Minibinder mutations against an Immunity protein 35 domain-containing protein

The most distinctive feature of this site is a tryptophan in a loop of the target, accompanied by a second, proline-rich loop. The target is an Immunity protein 35 domain-containing protein from Mycolicibacter, and the binder is a 67-residue minibinder. Structures and outcomes alike are computed here: they are likely, but unverified, predictions from a structural model, not measurements.

Target sequence: MSHASAVRGAPIDPELDTVLAEHGWILVDREGWSDTYDWPPSESDTTGDVTYLIITQPVPPLRTCPYRLCLVDGERLLYSTSDALVADLDAIEAYRFQRDKANREPPLNVFVHAALR

Starting binder sequence: MKIILTSNKGREFTVTAEIVAEADGESVVDVRLKAEGKPPIELSFYTGQSEEELIENLQIAVDYVDQ

Backbone model:
């Protein structure tokens, strides 16, 4: 078993990678079949969790949902395209953990471009 | 569901699939593909609602990731 050094490959989605970096998302993993980005401003004082995004490589000819967005409270949003993700990105970045789910801001119904909520 | 599928190169994968949404005659499934000695691969995709079509699509995934 060798010690693996961190090795950076090309982003799975280079255009989205640029957008995420400009907004302040932090690449935390790029190995195998996925890239993972954390959104530190969402960090919850209650749980220590953050909102994060996993981008996976497509698997032709399947119709994949490569963009899995995990909100800080554990809610998942799946996106089939980066354009759909970007259309919701302001709401994603604004989302914060609320102990009482009736107090969510923004409420989950603003994520209108997600394929799955 | 949990099944064992063998890739076209002969590698066995333990495959789990969970239906996470349904709409318009399709399902979205979360899938985990695990072969011994390899990190697991997670992906999500749309599929028809029959078990036969799901298994066919899981086989496609296993063959593709093992190339």
């Amino acid at each position: 078993m060798s010690h693996a050094s961190a090795v950076r490959g090309a982003p799975i989605d280079p255009e989205l990678d640029t957008v995420l970096a400009e907004h302040g998302w932090i690449l935390v993993d790029r190995e195998g079949w996925s890239d993972t980005y954390d959104w530190p401003p969402s960090e919850s004082d209650t749980t220590g969790d953050v909102t994060y995004l996993i981008i996976t490589q497509p698997v032709p000819p399947l119709r994949t949902c490569p963009y899995r967005l995990c909100l800080v409270d554990g809610e998942r949003l799946l996106y089939s395209t980066s354009d759909a993700l970007v259309a919701d990105l302001d709401a994603i970045e604004a989302y914060r953990f609320q102990r009482d789910k009736a107090n969510r801001e923004p409420p989950l119904n603003v994520f209108v471009h997600a394929a799955l909520r | 569901m949990k099944i064992i599928l063998t890739s076209n190169k002969g590698r066995e994968f333990t495959v789990t699939a969970e239906i996470v949404a349904e709409a318009d005659g399709e399902s979205v499934v979360d899938v985990r593909l695990k072969a011994e000695g390899k990190p697991p691969i997670e992906l999500s995709f749309y599929t028809g609602q029959s078990e036969e079509e799901l298994i066919e699509n899981l086989q496609i995934a296993v063959d593709y990731v093992d190339q």

The tryptophan is Trp33, and the proline-rich loop runs from Gln57 to Leu62. Beside them the target offers basic residues (Arg63, Arg68), acidic ones (Asp29, Glu31) and a greasy patch (Leu78, Leu116). In the starting model, the binder's fourth strand carries Ile41 against Trp33, Phe45 against Leu62 and Thr64, and Tyr46 against Arg63 and Cys65. Its Glu26 and Asp30, on the third strand, form salt bridges with target arginines, as does Glu42 on the fourth. Its helix lays Asn57, Ile60, Tyr64 and Val65 along the proline-rich loop and Trp33. Each candidate below is compared with the template, meaning the best design so far.

1. The first candidate carries p.Glu42Lys + p.Phe45Tyr, both on the binder's fourth strand. Glu42 forms a salt bridge with the target's Arg68, while Phe45 sits against Leu62 and Thr64. With both installed, the binder is predicted to prove inferior to the template, which stays as it is. Tyr45 keeps its predecessor's two contacts, but Lys42 loses the salt bridge and only grazes Thr56. A likely reason is charge: lysine cannot pair with an arginine as glutamate does.

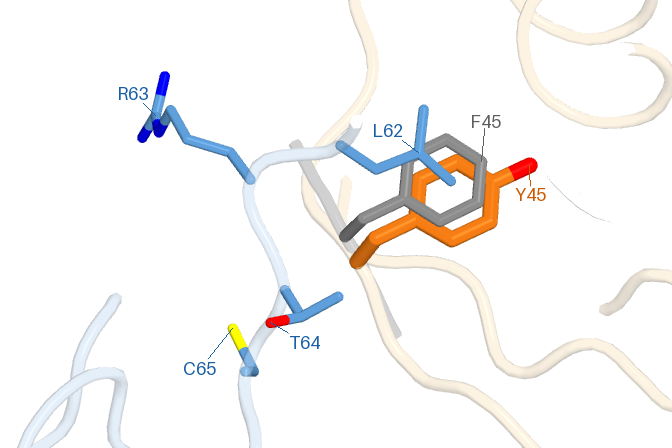
Close-up of p.Phe45Tyr near the target's Leu62 and Thr64, with the old side chain in gray, the new one in orange and target residues in blue. Here and below, any dashes link polar atoms that lie close in one sampled model; the text goes by what most predictions agree on, which may be fewer bonds.

2. Next comes p.Ile41Tyr + p.Tyr46Trp, on the same strand. Ile41 lies against the target's Trp33. Tyr46 contacts Arg63 and Cys65, and its backbone hydrogen-bonds with the backbone of Arg63. Against the target, this variant is predicted to perform better than the template, so both mutations are carried forward. Tyr41 still covers Trp33, and Trp46 keeps the backbone pairing and the Arg63 contact while giving up Cys65. Larger aromatic surface at the two positions may be what helps, though the pair cannot be separated.

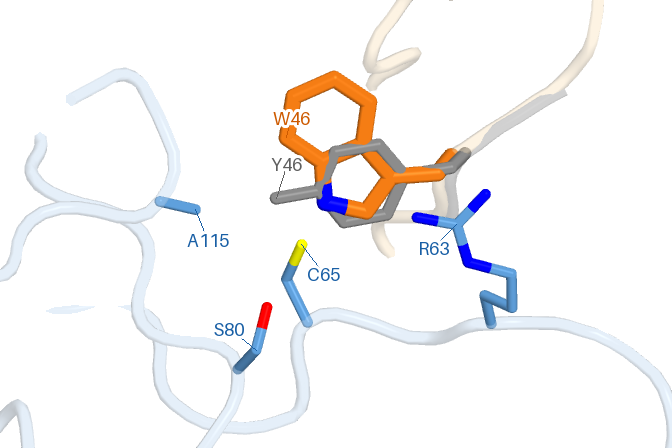
Close-up of p.Tyr46Trp near the target's Arg63 and Cys65.

3. This candidate combines p.Asn8Glu + p.Val20Ile + p.Tyr41Ile + p.Leu43Met. Asn8, in a loop, has no steady contact with the target. Val20, on the second strand, lightly meets Arg76, Leu78 and Leu116; Tyr41 covers Trp33, and Leu43 sits against Val59. For this variant, we'd expect binding to be on par with the template's, and the template is kept. Glu8 remains without a partner, Ile20 settles on Leu78, and Ile41 and Met43 hold the old contacts. Swapping one nonpolar side chain for another probably changes little here.

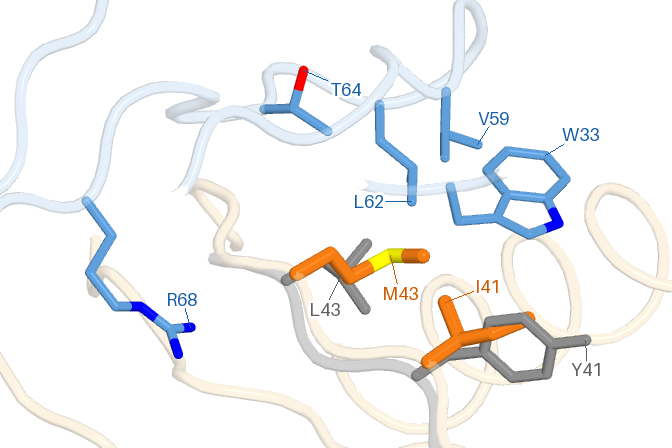
Close-up of p.Leu43Met and p.Tyr41Ile near the target's Trp33 and Val59.

4. The mutations are p.Tyr41Thr + p.Ala61Val. Tyr41 rests on the target's Trp33; Ala61, on the helix, makes only slight contact with Val59 and Leu62. Introduce them and what you get is a predicted decline in binding, so neither is kept. Thr41 no longer holds any steady contact, Val61 touches as lightly as alanine did, and the binder's Leu43 also comes away from Val59. Threonine is probably too small and too polar to cover the tryptophan.

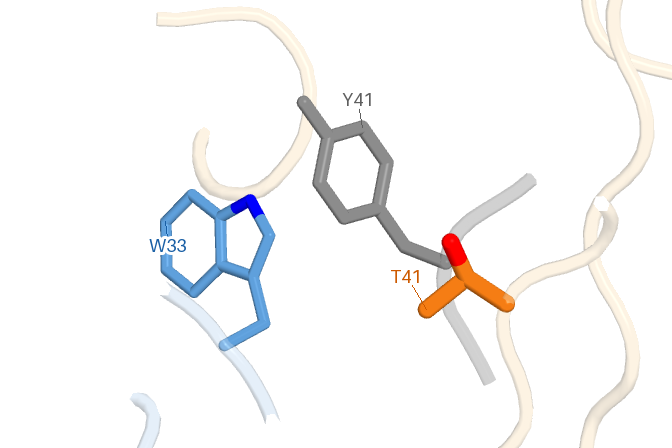
Close-up of p.Tyr41Thr near the target's Trp33.

5. Two changes are made to the binder's third strand: p.Glu26Arg + p.Val28Thr. Glu26 forms a salt bridge with the target's Arg63, and Val28 lightly touches Cys65 and Leu78. The predicted outcome for binding is a steep decline, and the template stands. The model cannot place this variant reliably, so its new contacts can't be read. Putting arginine opposite arginine, like charge against like, is a plausible cause, but the threonine may contribute.

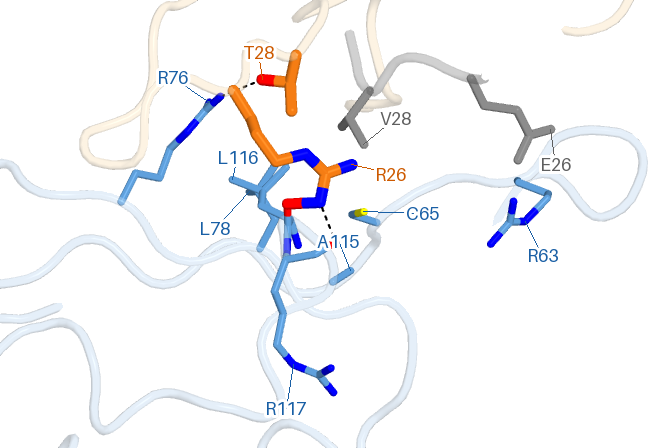
Close-up of p.Val28Thr and p.Glu26Arg near the target's Arg63, Cys65 and Leu78.

6. Attention moves to the binder's helix with p.Asn57Asp + p.Val65Tyr. Asn57 sits against the target's Leu62, and Val65 only brushes Trp33. With both installed, the binder is predicted to prove superior to the template, and both are carried forward. Asp57 keeps the Leu62 contact, while Tyr65 now lies firmly against Trp33. The new aromatic contact is the likelier source of the gain, though the aspartate was not tested apart from it.

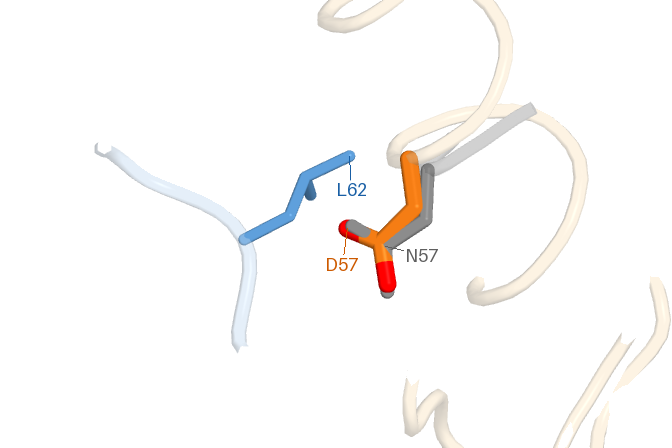
Close-up of p.Asn57Asp near the target's Leu62.

7. Four mutations arrive together: p.Val20Ile + p.Pro39Arg + p.Tyr41Ile + p.Ser44Asn. Val20 rests on the target's Leu116, and Pro39, in a loop, touches nothing steadily. Tyr41 covers Trp33 and Val59 and hydrogen-bonds to the backbone of Gln57. Ser44 pairs backbone to backbone with Cys65 and hydrogen-bonds to Arg68. Against the target, this variant is predicted to perform better than the template, and all four are carried forward. Arg39 forms salt bridges with Asp29 and Glu31, and Asn44 keeps its predecessor's bonds while adding contact with Leu78. Ile41 retains only Trp33, and Ile20 merely grazes Leu78. The new charge pairing at Arg39 probably helps, but the set does not isolate it.

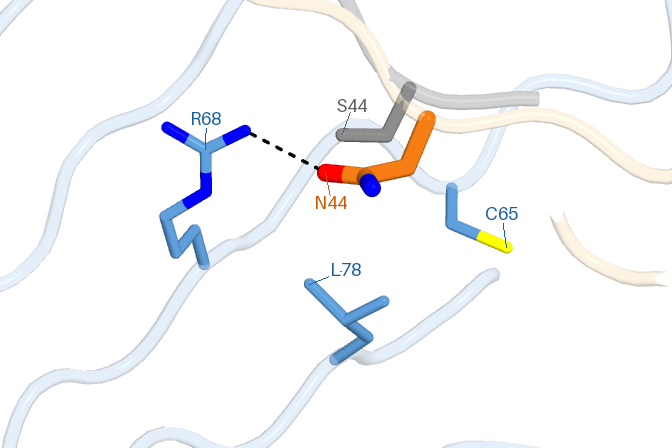
Close-up of p.Ser44Asn near the target's Cys65, Arg68 and Leu78.

8. The candidate is p.Glu26Gln + p.Asn44Asp. Glu26 holds its salt bridge with the target's Arg63; Asn44 pairs with the backbone of Cys65, hydrogen-bonds to Arg68 and touches Leu78. For this variant, we'd expect binding to be far weaker than the template's, which is retained. Gln26 still hydrogen-bonds to Arg63, and Asp44 even gains a salt bridge with Arg68. Losing the negative charge at position 26 may matter, but these contacts do not account for so large a drop.

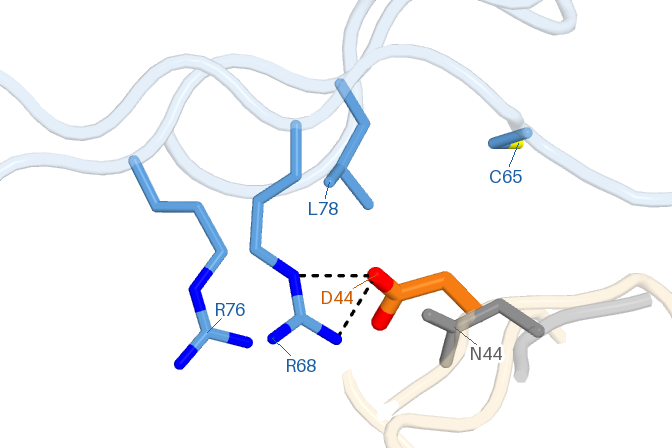
Close-up of p.Asn44Asp near the target's Cys65, Arg68 and Leu78.

9. Here p.Asn44Lys + p.Phe45Tyr alter neighbors on the fourth strand. Asn44 has the Cys65, Arg68 and Leu78 contacts just described, and Phe45 sits against the target's Leu62. Introduce the pair and what you get is a large predicted decline in binding; neither mutation is kept. No trustworthy placement emerges, so there are no new contacts to interpret. A lysine introduced close to Arg68 would bring positive charges together, which is a reasonable suspicion.

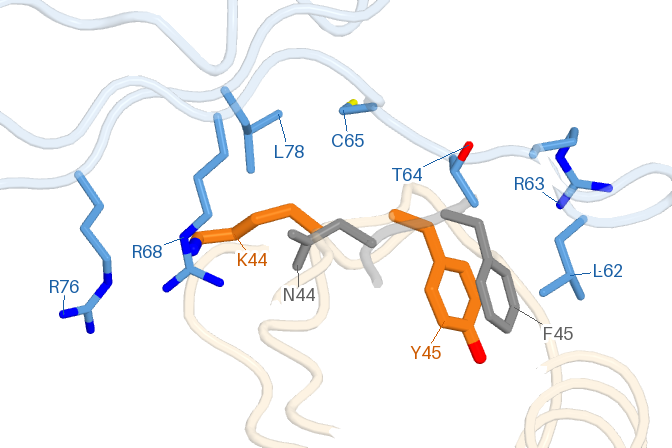
Close-up of p.Asn44Lys and p.Phe45Tyr near the target's Leu62, Cys65 and Arg68.

10. Two changes are made to the binder: p.Arg39Ser + p.Asn44Ser. Arg39 bridges to the target's Asp29 and Glu31, while Asn44 engages Cys65, Arg68 and Leu78. The predicted outcome for binding is a severe decline, and the template is unchanged. Ser44 reproduces all of asparagine's listed contacts, but Ser39 makes none, and the salt bridge between the binder's Glu42 and Arg68 also disappears. Lost charge pairing is the likely reason, with the serine at 44 not cleared of blame.

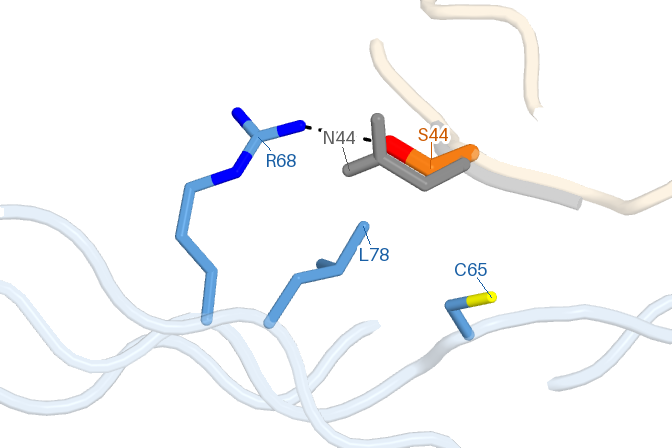
Close-up of p.Asn44Ser near the target's Cys65, Arg68 and Leu78.

11. This candidate has p.Ala21Leu + p.Glu26Ile + p.Phe45Tyr + p.Tyr64Arg. Ala21 skims the target's Leu116, Glu26 forms the salt bridge with Arg63, and Phe45 rests on Leu62. Tyr64, on the helix, covers Gln57, Val59 and Pro60 and hydrogen-bonds to the backbone of Pro58. With all four installed, the binder is predicted to prove far inferior to the template, which remains in place. The model again gives no dependable arrangement. Removing both a charge partner for Arg63 and an aromatic ring from the proline-rich loop could explain this, but no single mutation can be singled out.

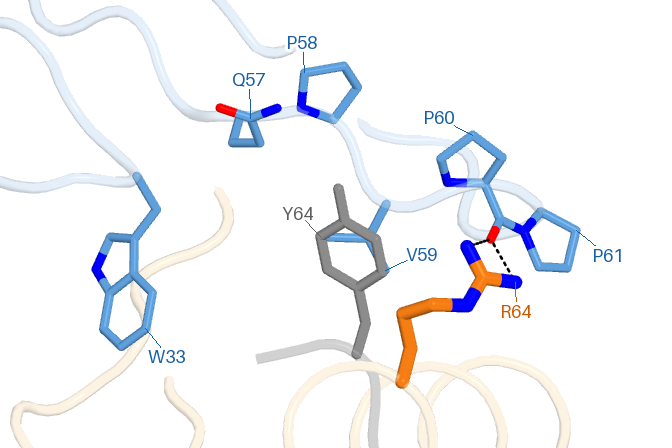
Close-up of p.Tyr64Arg near the target's Gln57, Pro58, Val59 and Pro60.

12. Now p.Asn8Glu + p.Val28Leu are introduced. Asn8 has no steady partner on the target, and Val28 only grazes Leu78. Against the target, this variant is predicted to perform better than the template, so both mutations are carried forward. Glu8 still contacts nothing, whereas Leu28 reaches both Leu78 and Leu116, and the binder's Phe45 regains Thr64. The longer nonpolar side chain probably suits this greasy patch.

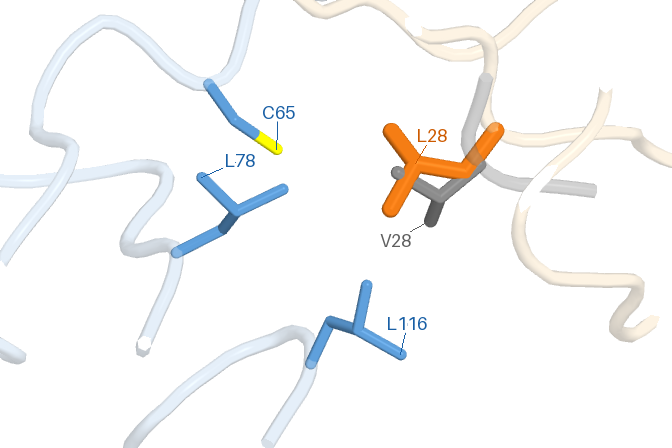
Close-up of p.Val28Leu near the target's Leu78 and Leu116.

13. The mutations are p.Ala21Gly + p.Ser27Lys + p.Asn44Thr + p.Tyr65Val. Ala21 lightly touches the target's Leu116, Ser27 touches nothing steadily, and Asn44 engages Cys65, Arg68 and Leu78. Tyr65 covers Trp33 and Val59 and hydrogen-bonds to the backbone of Gln57. For this variant, we'd expect binding to be weaker than the template's, and none of the four is kept. Gly21 and Lys27 change no contacts of their own, and Thr44 trades Leu78 for Cys65. Val65 keeps only Trp33. Loss of the tyrosine's ring and hydroxyl is a likely contributor.

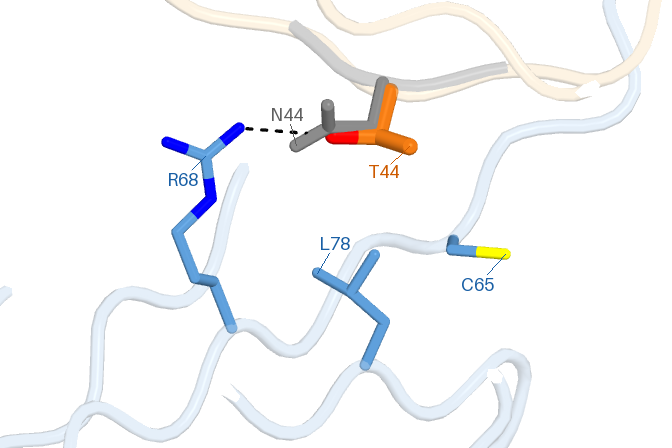
Close-up of p.Asn44Thr near the target's Cys65, Arg68 and Leu78.

14. Here p.Arg39Pro + p.Tyr65Val are combined. Arg39 holds the target's Asp29 and Glu31, and Tyr65 holds Trp33, Val59 and the backbone of Gln57. Introduce them and what you get is a predicted decline in binding, so the template stays. Pro39 just skims Glu31, and Val65 again keeps Trp33 alone. Proline has no charge to offer the two acids, which probably accounts for part of the loss.

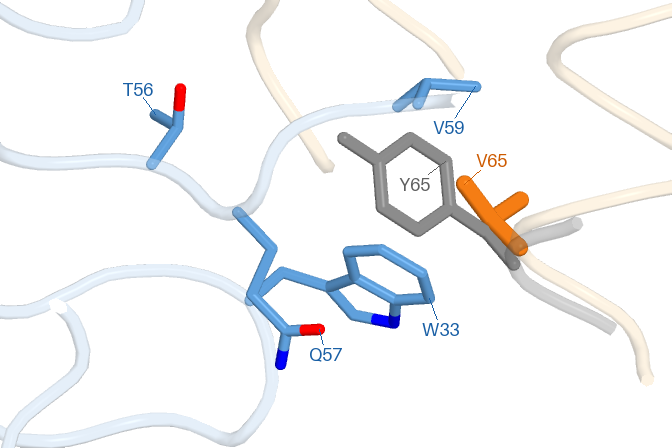
Close-up of p.Tyr65Val near the target's Trp33, Gln57 and Val59.

15. Four changes are made to the binder: p.Leu28Val + p.Asn44Ser + p.Trp46Tyr + p.Asp57Asn. Leu28 fills in against the target's Leu78 and Leu116, and Asn44 engages Cys65, Arg68 and Leu78. Trp46 covers Arg63 and pairs with its backbone, and Asp57 meets Leu62. The predicted outcome for binding is a marked decline, and none is adopted. Val28 only grazes Leu78, and Ser44 loses that leucine too. Tyr46 keeps Arg63 and adds Cys65, while Asn57 holds Leu62. Reduced nonpolar contact around Leu78 is a plausible reason.

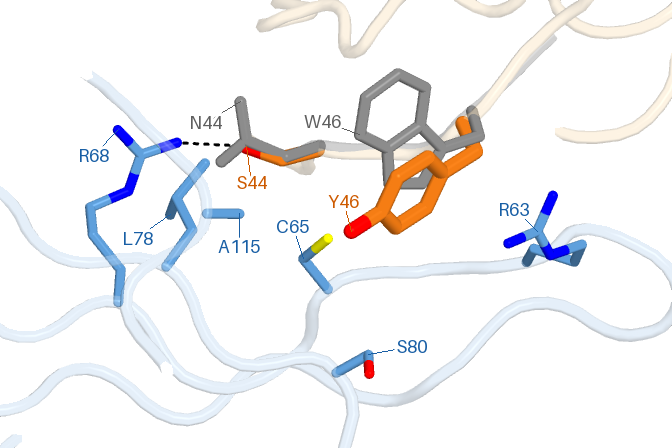
Close-up of p.Asn44Ser and p.Trp46Tyr near the target's Arg63, Cys65, Arg68 and Leu78.

16. This candidate carries p.Arg39Pro + p.Trp46Phe + p.Asp57Gln + p.Tyr65Val. The old residues hold, in order, the target's Asp29 and Glu31; Arg63; Leu62; and Trp33, Val59 and the Gln57 backbone. With these installed, the binder is predicted to prove far inferior to the template, which is kept. Phe46 and Gln57 preserve their predecessors' contacts, but Pro39 has none and Val65 retains only Trp33. The missing salt bridges are a likely factor among several.

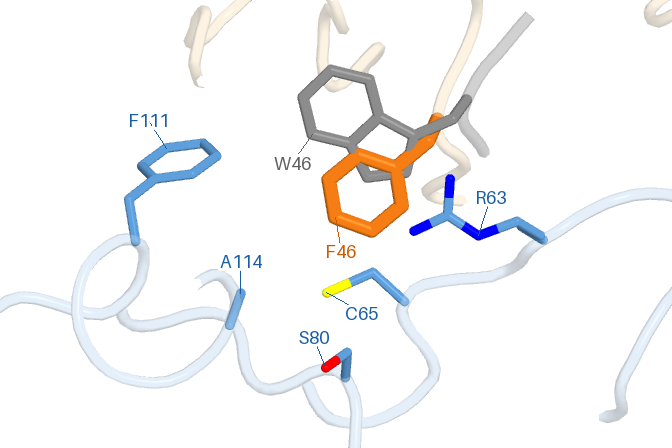
Close-up of p.Trp46Phe near the target's Arg63 and Cys65.

17. Last, p.Leu28Phe + p.Asp57Gly are tried. Leu28 rests on the target's Leu78 and Leu116, and Asp57 on Leu62. Against the target, this variant is predicted to perform far worse than the template, so neither is carried forward. Phe28 contacts Cys65 and Leu78 but not Leu116, and Gly57 barely reaches Leu62. Glycine's missing side chain may explain part of the drop; the contacts do not show how much belongs to the phenylalanine.

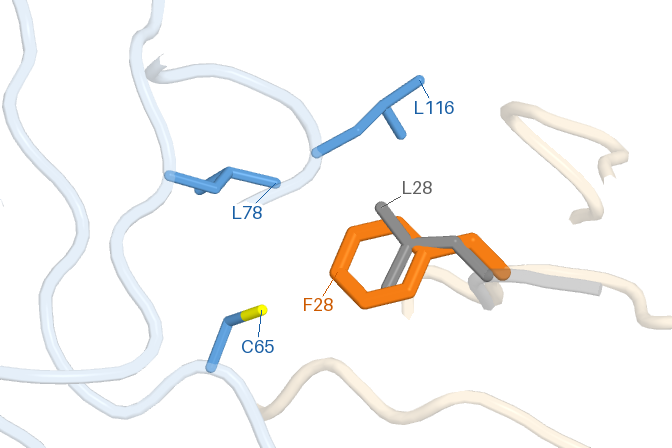
Close-up of p.Leu28Phe near the target's Cys65, Leu78 and Leu116.

The best design overall is therefore the twelfth candidate, predicted to bind far better than the starting design. It differs from the start by p.Asn8Glu + p.Val20Ile + p.Val28Leu + p.Pro39Arg + p.Ser44Asn + p.Tyr46Trp + p.Asn57Asp + p.Val65Tyr.

Final binder sequence: MKIILTSEKGREFTVTAEIIAEADGESLVDVRLKAEGKRPIELNFWTGQSEEELIEDLQIAVDYYDQ

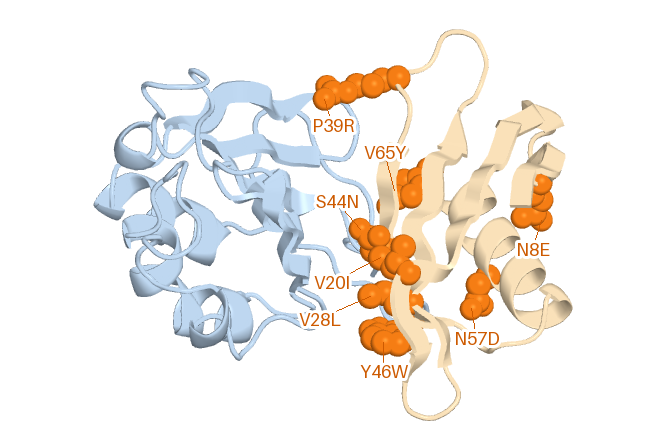
The whole final complex, with the target in pale blue, the binder in pale orange and the side chains that differ from the start as orange spheres.

What does this target want from a binder? Every candidate combined mutations, so these lessons are what the predictions favor, not isolated effects. Around Trp33 and the proline-rich loop, they favor aromatic or nonpolar cover: tyrosine at binder positions 64 and 65, and isoleucine or tyrosine at 41, where threonine loses its grip. Phenylalanine at 45 is the safer choice, since tyrosine there appears only in losing combinations, even though it kept the same contacts in the one case that could be read.

Charge should complement the target. Glutamate at 26 and 42 faces Arg63 and Arg68, and arginine at 39 faces Asp29 and Glu31. Positive charge at 26 or 42, and the loss of arginine at 39, occur only in weaker predictions. More negative charge is not automatically better, however: aspartate at 44 gains a salt bridge, yet its combination falls far behind.

Against Leu78 and Leu116, leucine at 28 is favored over valine, threonine or phenylalanine. Asparagine at 44 combines polar contact with Arg68 and contact with Leu78; lysine, aspartate, serine and threonine all appear in losing sets. Tryptophan at 46 and aspartate at 57 are likewise favored, but their replacements often keep the same contacts, so the reason remains open.